# Nanobody edits against a Rhodospirillales glutathione peroxidase

Target, glutathione peroxidase from Rhodospirillales: MPELRRRMVAGGLLGSLAAAPAVADPTAFDFGFEALEGGALPLSEFRGRVLLVVNTASFCGFTPQYAALQRLHDRYTERGLVVVGVPSEDFNQESGDARRVREFCDTMFGITFPMAGLTHVRGPGAHPFFAWAARRAGPVRWNFHKYLVARDGMHVAGFTSHIPPDAPEVLRLLHTKLSATA

Starting binder, a 124-residue nanobody (VHH): QVQLVESVGGLVQPGDSLRLSCAASGPTFDTYIMAWFRQVPGKEREFVSHIWGNGFEYYADSVEGRFTISRDSAKRTVYLQMNTLAPEDTAAYYCAAVRLYRDDGGTFSFSPSWGQGTLVTVSS

Predicted structure:
């Protein structure tokens, strides 16, 4: 490998005038959020896990899906699932106060999976994770859109709001991704 | 201001059924999220079931398939039918109603109202 690296460096010197190196596309684990309770929530802490990232709201017709999300967390965490809830005001059905969001989640659903702080999830101002996921699996169009991310952090499937997180099609793909070796 | 009154609970045997009811006062019963919670002494209050104004019903995993929530708008009452009761179902059961508010900044807020609770004991 040293001689191959020397050849690449020499080739790179000849080619450096012709091309800039492409930066590898990020994986999901290259992103991070602010945590709902304050501090950082880097997704790199979950490297090698299957992620279920869901934009949420407290006052939506789909808000009862929190119960199914908590059940998935309870059942699959030890098999490698991480559920990440991402509250957003983008659809005007969430509190702008993170303490009220935390109180609602705790009181009504007993949520124990990681929660981000209030985040933009669509459009030009979307958080980088959501912009990245939208290019791969379609954009968030309403509350409780789900992105299921494989252990490699690169393969993403999207599920729209009306598909419960424990729907048979979601569970089939979840079981496939959980069974995959990192 | 909503007031919630739960029915009397009881002492039952494993495998028995029990139906709890919760009468709610207030002019807009159908707009509340109605819920049941339970609390074992020394533990945090835990979610049992919700019923939403659009008819969605949600259940904790520990009770799904055994418990059923329902509402009767004419009687302004929410029910919890508890079947196949086990000793781990022993708890104080609370009815809750969640009303949505807009604060002075126009931001959505919520405030749960709680009943006094009713004790259900399943003998071990």

The site combines helical target residues (T63, P64, A67, R71, R100, E103, F104, T107, M108, F109) with loop residues (F59, G61, N92, Q93, E94, S95). Numbering is sequential along each chain and follows no antibody scheme. Residues belong to the binder unless labelled as the target's.

All structures and binding outcomes here are computer predictions, not measurements. Each design edits the best one so far, the incumbent, and is compared with it.

## Design 1: Y58R/F108N

Y58 in CDR2 becomes a positively charged arginine, and F108 in CDR3 a small, polar asparagine. The starting binder has no reliable placement on the target, so neither old residue has assignable contacts.

Carrying Y58R/F108N, the predicted complex appears less stable than the incumbent's. This binder also lacks a dependable pose, leaving no contacts to explain the result. The starting binder remains the incumbent.

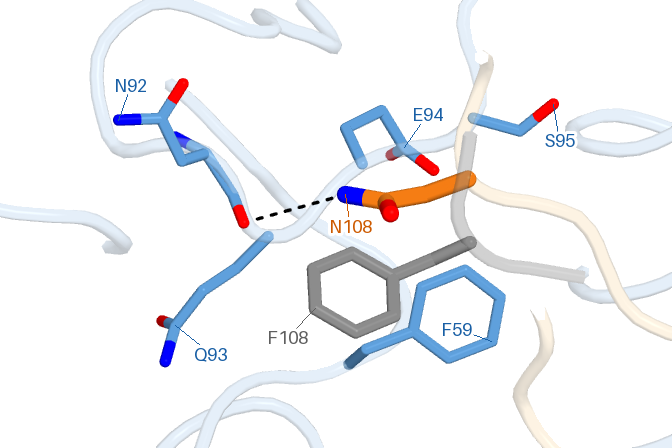
Position 108 in F108N is shown with target F59 and N92 to S95, the old side chain in gray, the new in orange and target residues in blue. Each close-up shows one of several predicted models, with close polar atoms joined by dashes; the description keeps to bonds found in a majority of the models.

## Design 2: Y58R/S109D

The same CDR2 arginine is paired with a negatively charged aspartate at CDR3 position 109. Neither Y58 nor S109 has known contacts in the unplaced starting binder.

Carrying Y58R/S109D, the binder is expected to attach more firmly, and it becomes the incumbent. A defined pose emerges: R58 lies against target F109 and hydrogen-bonds to the backbone of target M108 and F109, while D109 forms a salt bridge with target R100. The charge pair plausibly helps fix CDR3 in place, although this design does not separate the two edits.

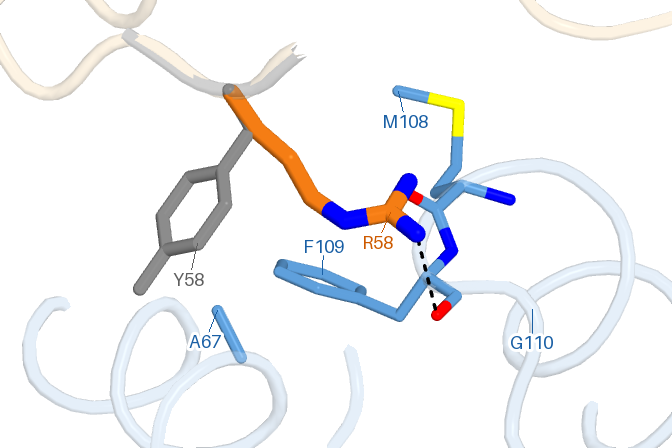
Y58R is shown with target A67, M108, F109 and G110, with the earlier binder superimposed on the new pose.

## Design 3: P112I

P112, late in CDR3, has no lasting contact with the target. Isoleucine replaces its rigid ring with a branched hydrophobic side chain.

With P112I in place, predicted binding rises, and the edit is kept. I112 only grazes target T107, but nearby F110 shifts away from target T107 and M108 to rest against target R100. The benefit may be indirect, with the removal of proline letting the loop settle differently.

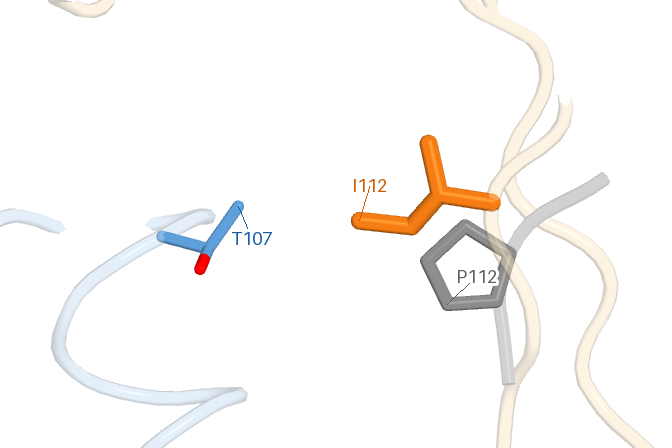
P112I is shown beside target T107.

## Design 4: F110I

F110 in CDR3 sits against target R100, E103 and F104, and its backbone hydrogen-bonds to target R100. Isoleucine is also hydrophobic, but smaller and not aromatic.

The F110I binder is predicted to be looser than the incumbent and is dropped. I110 touches target F59, S95, R100 and F104, but loses target E103 and the hydrogen bond. New contacts from V98 to target F104 and from I112 to target E103 apparently do not compensate. A flat ring probably fits this helix face better than a short, branched chain.

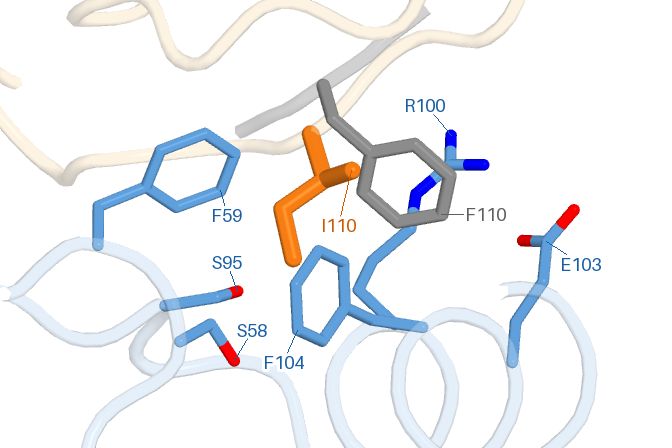
F110I is shown with target F59, S95, R100, E103 and F104.

## Design 5: D109H

D109 makes the CDR3 salt bridge to target R100. Histidine substitutes a bulkier, mostly neutral ring.

The predicted effect of D109H is to reduce binding, so D109 stays. H109 merely brushes target F59 and R100, and F110 loses both its packing and its backbone hydrogen bond with target R100. This suggests that the acid supplies an attraction of its own and also holds the arginine where position 110 can use it.

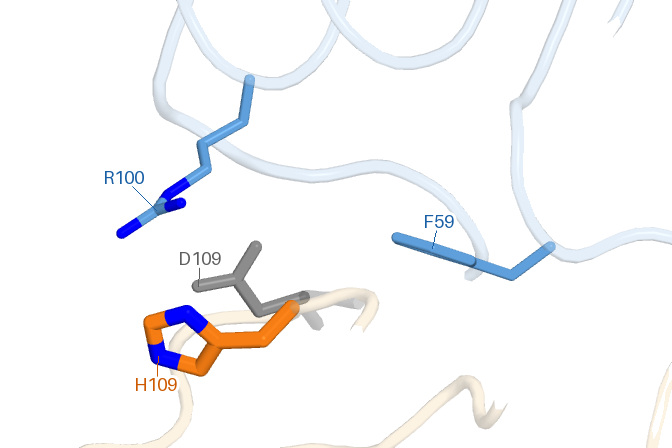
D109H is shown with target F59 and R100.

## Design 6: L100Y

L100 in CDR3 leans on target F59, an aromatic loop residue. Tyrosine brings a larger ring and a hydroxyl group.

Carrying L100Y, the modelled complex appears less stable than the incumbent's, and leucine is retained. Y100 still meets target F59 and finds no new partner. The contacts do not explain the decline, though the ring may be awkward to accommodate.

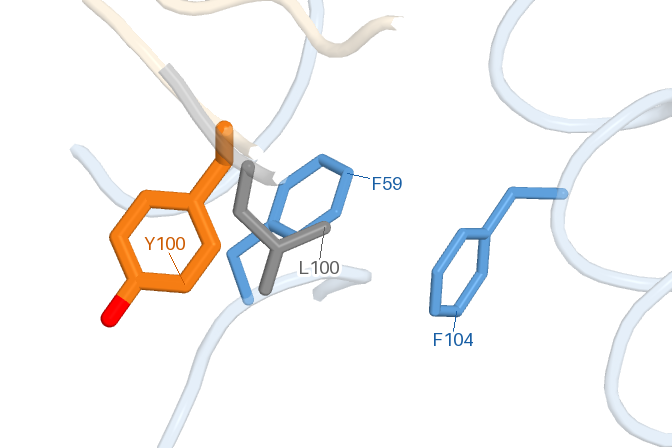
L100Y is shown with target F59 and F104.

## Design 7: F110W

The edit replaces F110, which contacts target R100, E103 and F104, with the larger aromatic tryptophan.

Carrying F110W, the binder is predicted to hold the target more firmly, and it takes over as incumbent. W110 keeps those contacts and the backbone hydrogen bond, extends to target F59 and T107, and adds a hydrogen bond to the backbone of target R100. Taken with F110I, this suggests that the position rewards a broad aromatic surface spanning the target's helix and neighboring loop.

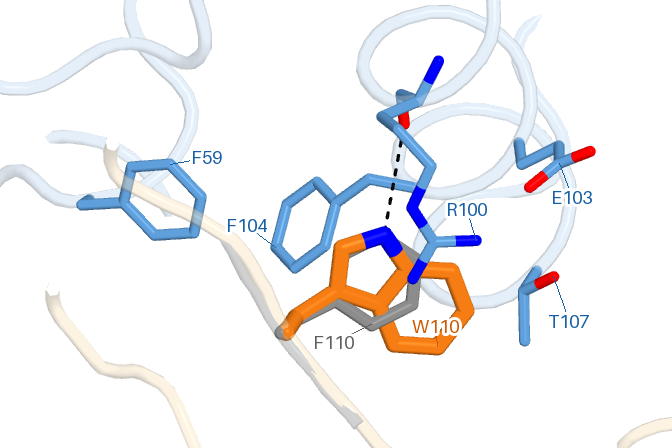
F110W is shown with target F59, R100, E103, F104 and T107.

## Design 8: R102S

R102 in CDR3 makes only glancing contact with target N92. Serine removes its charge and most of its length.

With R102S in place, computed binding stays about level, and the incumbent is unchanged. S102 has no persistent target contact, and F56 loses touch with target F109. The arginine seems to contribute little in this setting.

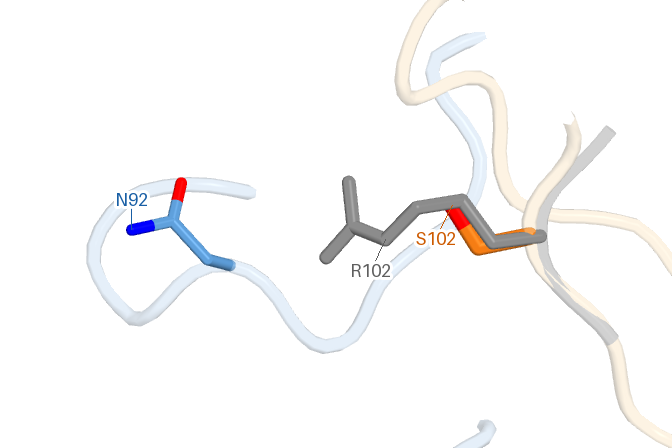
R102S is shown beside target N92.

## Design 9: R58T

R58 in CDR2 lies against target F109 and hydrogen-bonds to the backbone of target M108 and F109. Threonine is much shorter and uncharged.

The R58T binder is predicted to be tighter than the incumbent and replaces it. T58 nestles against target P64 and A67, while framework F47 gains contact with target A67, M108 and F109. Besides the arginine's bonds, the design gives up the contact between F56 and target F109, and the W110 hydrogen bond to the target R100 backbone. The shorter side chain probably lets the framework close onto the hydrophobic patch, outweighing these losses.

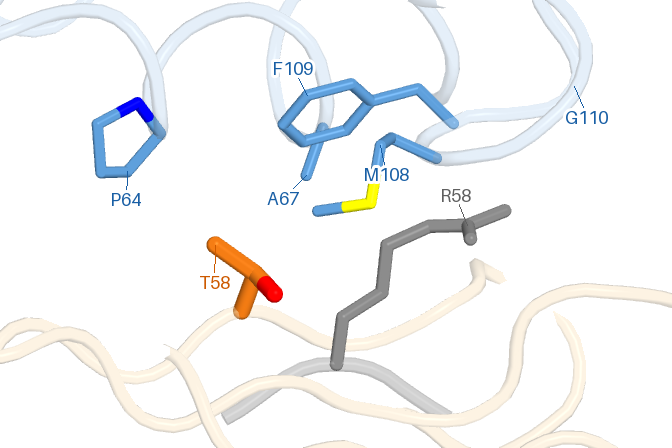
R58T is shown with target P64, A67, M108, F109 and G110.

## Design 10: F56V/G105S/F108N

F56 in CDR2 rests on target P64. In CDR3, G105 has no regular target contact, and F108 lies against target F59 and E94. The edits remove two aromatic rings and give the glycine position a small polar side chain.

What F56V/G105S/F108N does to predicted binding is improve it, and all three edits carry forward. V56 still touches target P64, S105 stays clear of the target, and F47 loses target A67. N108 retains the old contacts and adds hydrogen bonds to the backbone of target N92 and E94. An amide suits exposed loop backbone, but no single edit can be credited. F108N also features in the weaker prediction of design 1, there with a different partner edit and no settled pose.

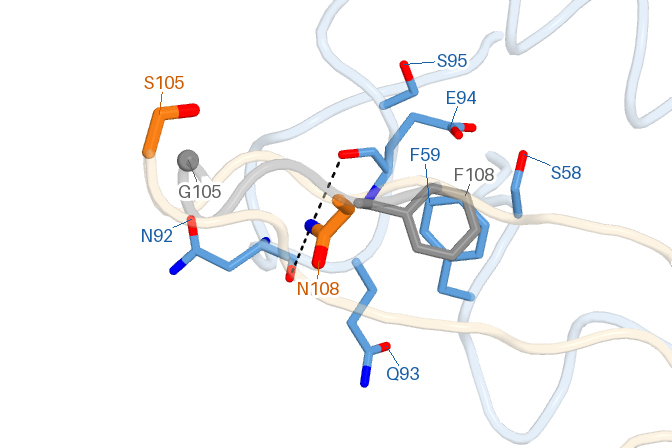
F108N and G105S are shown with target F59 and N92 to S95.

## Design 11: M34L

M34 in CDR1 does not consistently touch the target. Leucine is a hydrophobic replacement of similar size.

Carrying M34L, the predicted complex appears about as stable as the incumbent's, and the edit is not adopted. L34 likewise stays out of the interface. N54 loses its hydrogen bond to the backbone of target G61, with no evident cost.

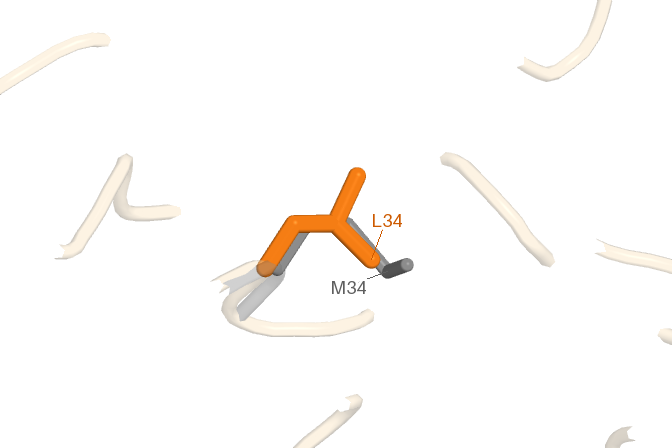
M34L is shown, with no target residue near enough to draw.

## Design 12: H50W/Y59E

Both edits are in CDR2. H50 presses against target M108 and F109 and hydrogen-bonds to the target M108 backbone, while the backbone of Y59 hydrogen-bonds to target R71.

Carrying H50W/Y59E, the binder is expected to attach far less firmly, and both edits are discarded. W50 touches target P64, M108 and F109 but lacks the hydrogen bond. E59 only skims target R71, forming no salt bridge despite the opposite charges. I33 loses target M108, and F47 loses target M108 and F109. The bulky tryptophan may prop the surfaces apart, though its effect cannot be separated from that of Y59E.

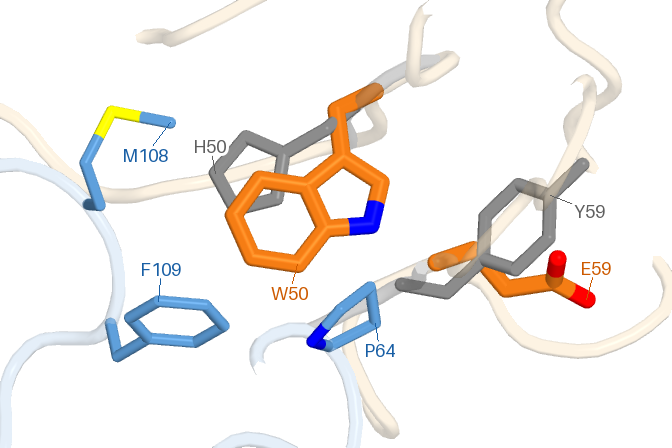
H50W/Y59E is shown with target P64, M108 and F109.

## Design 13: N108G

N108 in CDR3 contacts target F59 and E94 and hydrogen-bonds to the backbone of target N92 and E94. Glycine removes the side chain entirely.

With N108G in place, predicted binding holds roughly level, and N108 stays. G108 has only faint contact with target F59 and S95. The asparagine's hydrogen bonds therefore look dispensable, which cautions against crediting them for design 10.

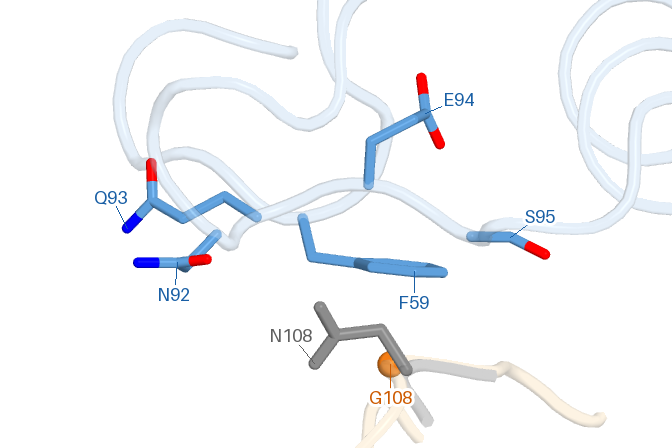
N108G is shown with target F59 and N92 to S95.

## Design 14: M34L/T107K

The CDR1 leucine is combined with a positively charged lysine in CDR3. Neither M34 nor T107 has a sustained target contact.

The M34L/T107K binder is predicted to be on par with the incumbent, which stands. Both new residues remain off the target, which probably explains the indifference. W110 regains its hydrogen bond to the target R100 backbone without apparent benefit.

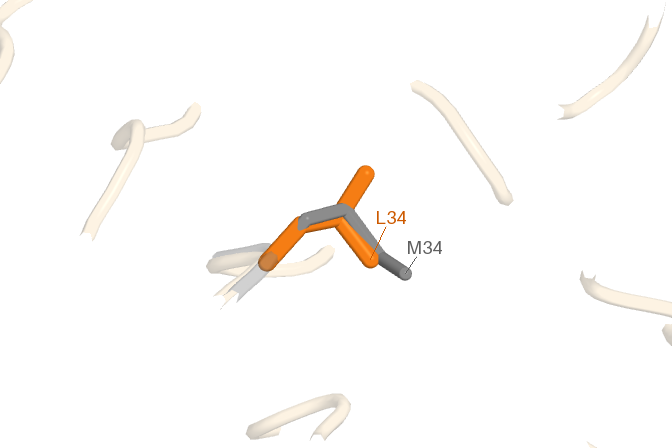
The M34L edit is shown, with no target residue within drawing range.

## Design 15: L100V/R102Q/D109I

All three edits fall in CDR3. In the incumbent, L100 touches target F59, R102 now hydrogen-bonds to the backbone of target N92, and D109 pairs with target R100.

The computed effect of L100V/R102Q/D109I is to reduce binding, so none is kept. V100 still reaches target F59, but Q102 loses steady contact and I109 only brushes target F59 and R100. W110 also stops packing against target R100. The resemblance to D109H points to the missing salt bridge as a likely cause, although the other edits may contribute.

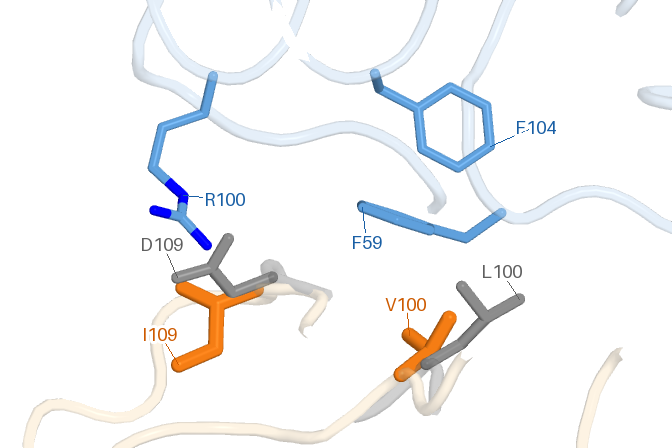
L100V and D109I are shown with target F59, R100 and F104.

## The resulting binder

Design 10 is the best overall, with a confidently modelled interface and far better predicted binding than the starting binder. Relative to the start, it carries F56V/Y58T/G105S/F108N/S109D/F110W/P112I.

Its sequence: QVQLVESVGGLVQPGDSLRLSCAASGPTFDTYIMAWFRQVPGKEREFVSHIWGNGVETYADSVEGRFTISRDSAKRTVYLQMNTLAPEDTAAYYCAAVRLYRDDSGTNDWSISWGQGTLVTVSS

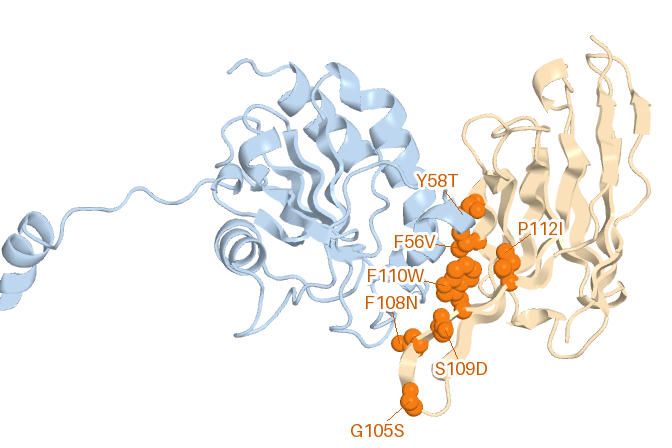
The whole complex is shown with the target in pale blue, the binder in pale orange and side chains that differ from the start as orange spheres.

## What this target wants

The predictions favor close coverage of the hydrophobic patch at target M108 and F109. I33, V98 and framework F37 and F47 gather there, with H50 also bonding to the target backbone. Alongside, W52, V56 and T58 cover target P64, and Y59 and D61 meet target R71. Compact threonine is preferred to arginine at 58.

In CDR3, the predictions favor an acid at 109 to pair with target R100, and a large aromatic at 110, with tryptophan the best tried. Leucine outperforms tyrosine at 100 beside target F59, and isoleucine outperforms proline at 112. Positions 34, 102, 107 and 108 appear more tolerant, so a modelled hydrogen bond does not by itself make a residue important.

The changes to avoid, on these predictions, are removing the charge at 109, shrinking 110 to isoleucine, putting tyrosine at 100 and, above all, combining tryptophan at 50 with glutamate at 59.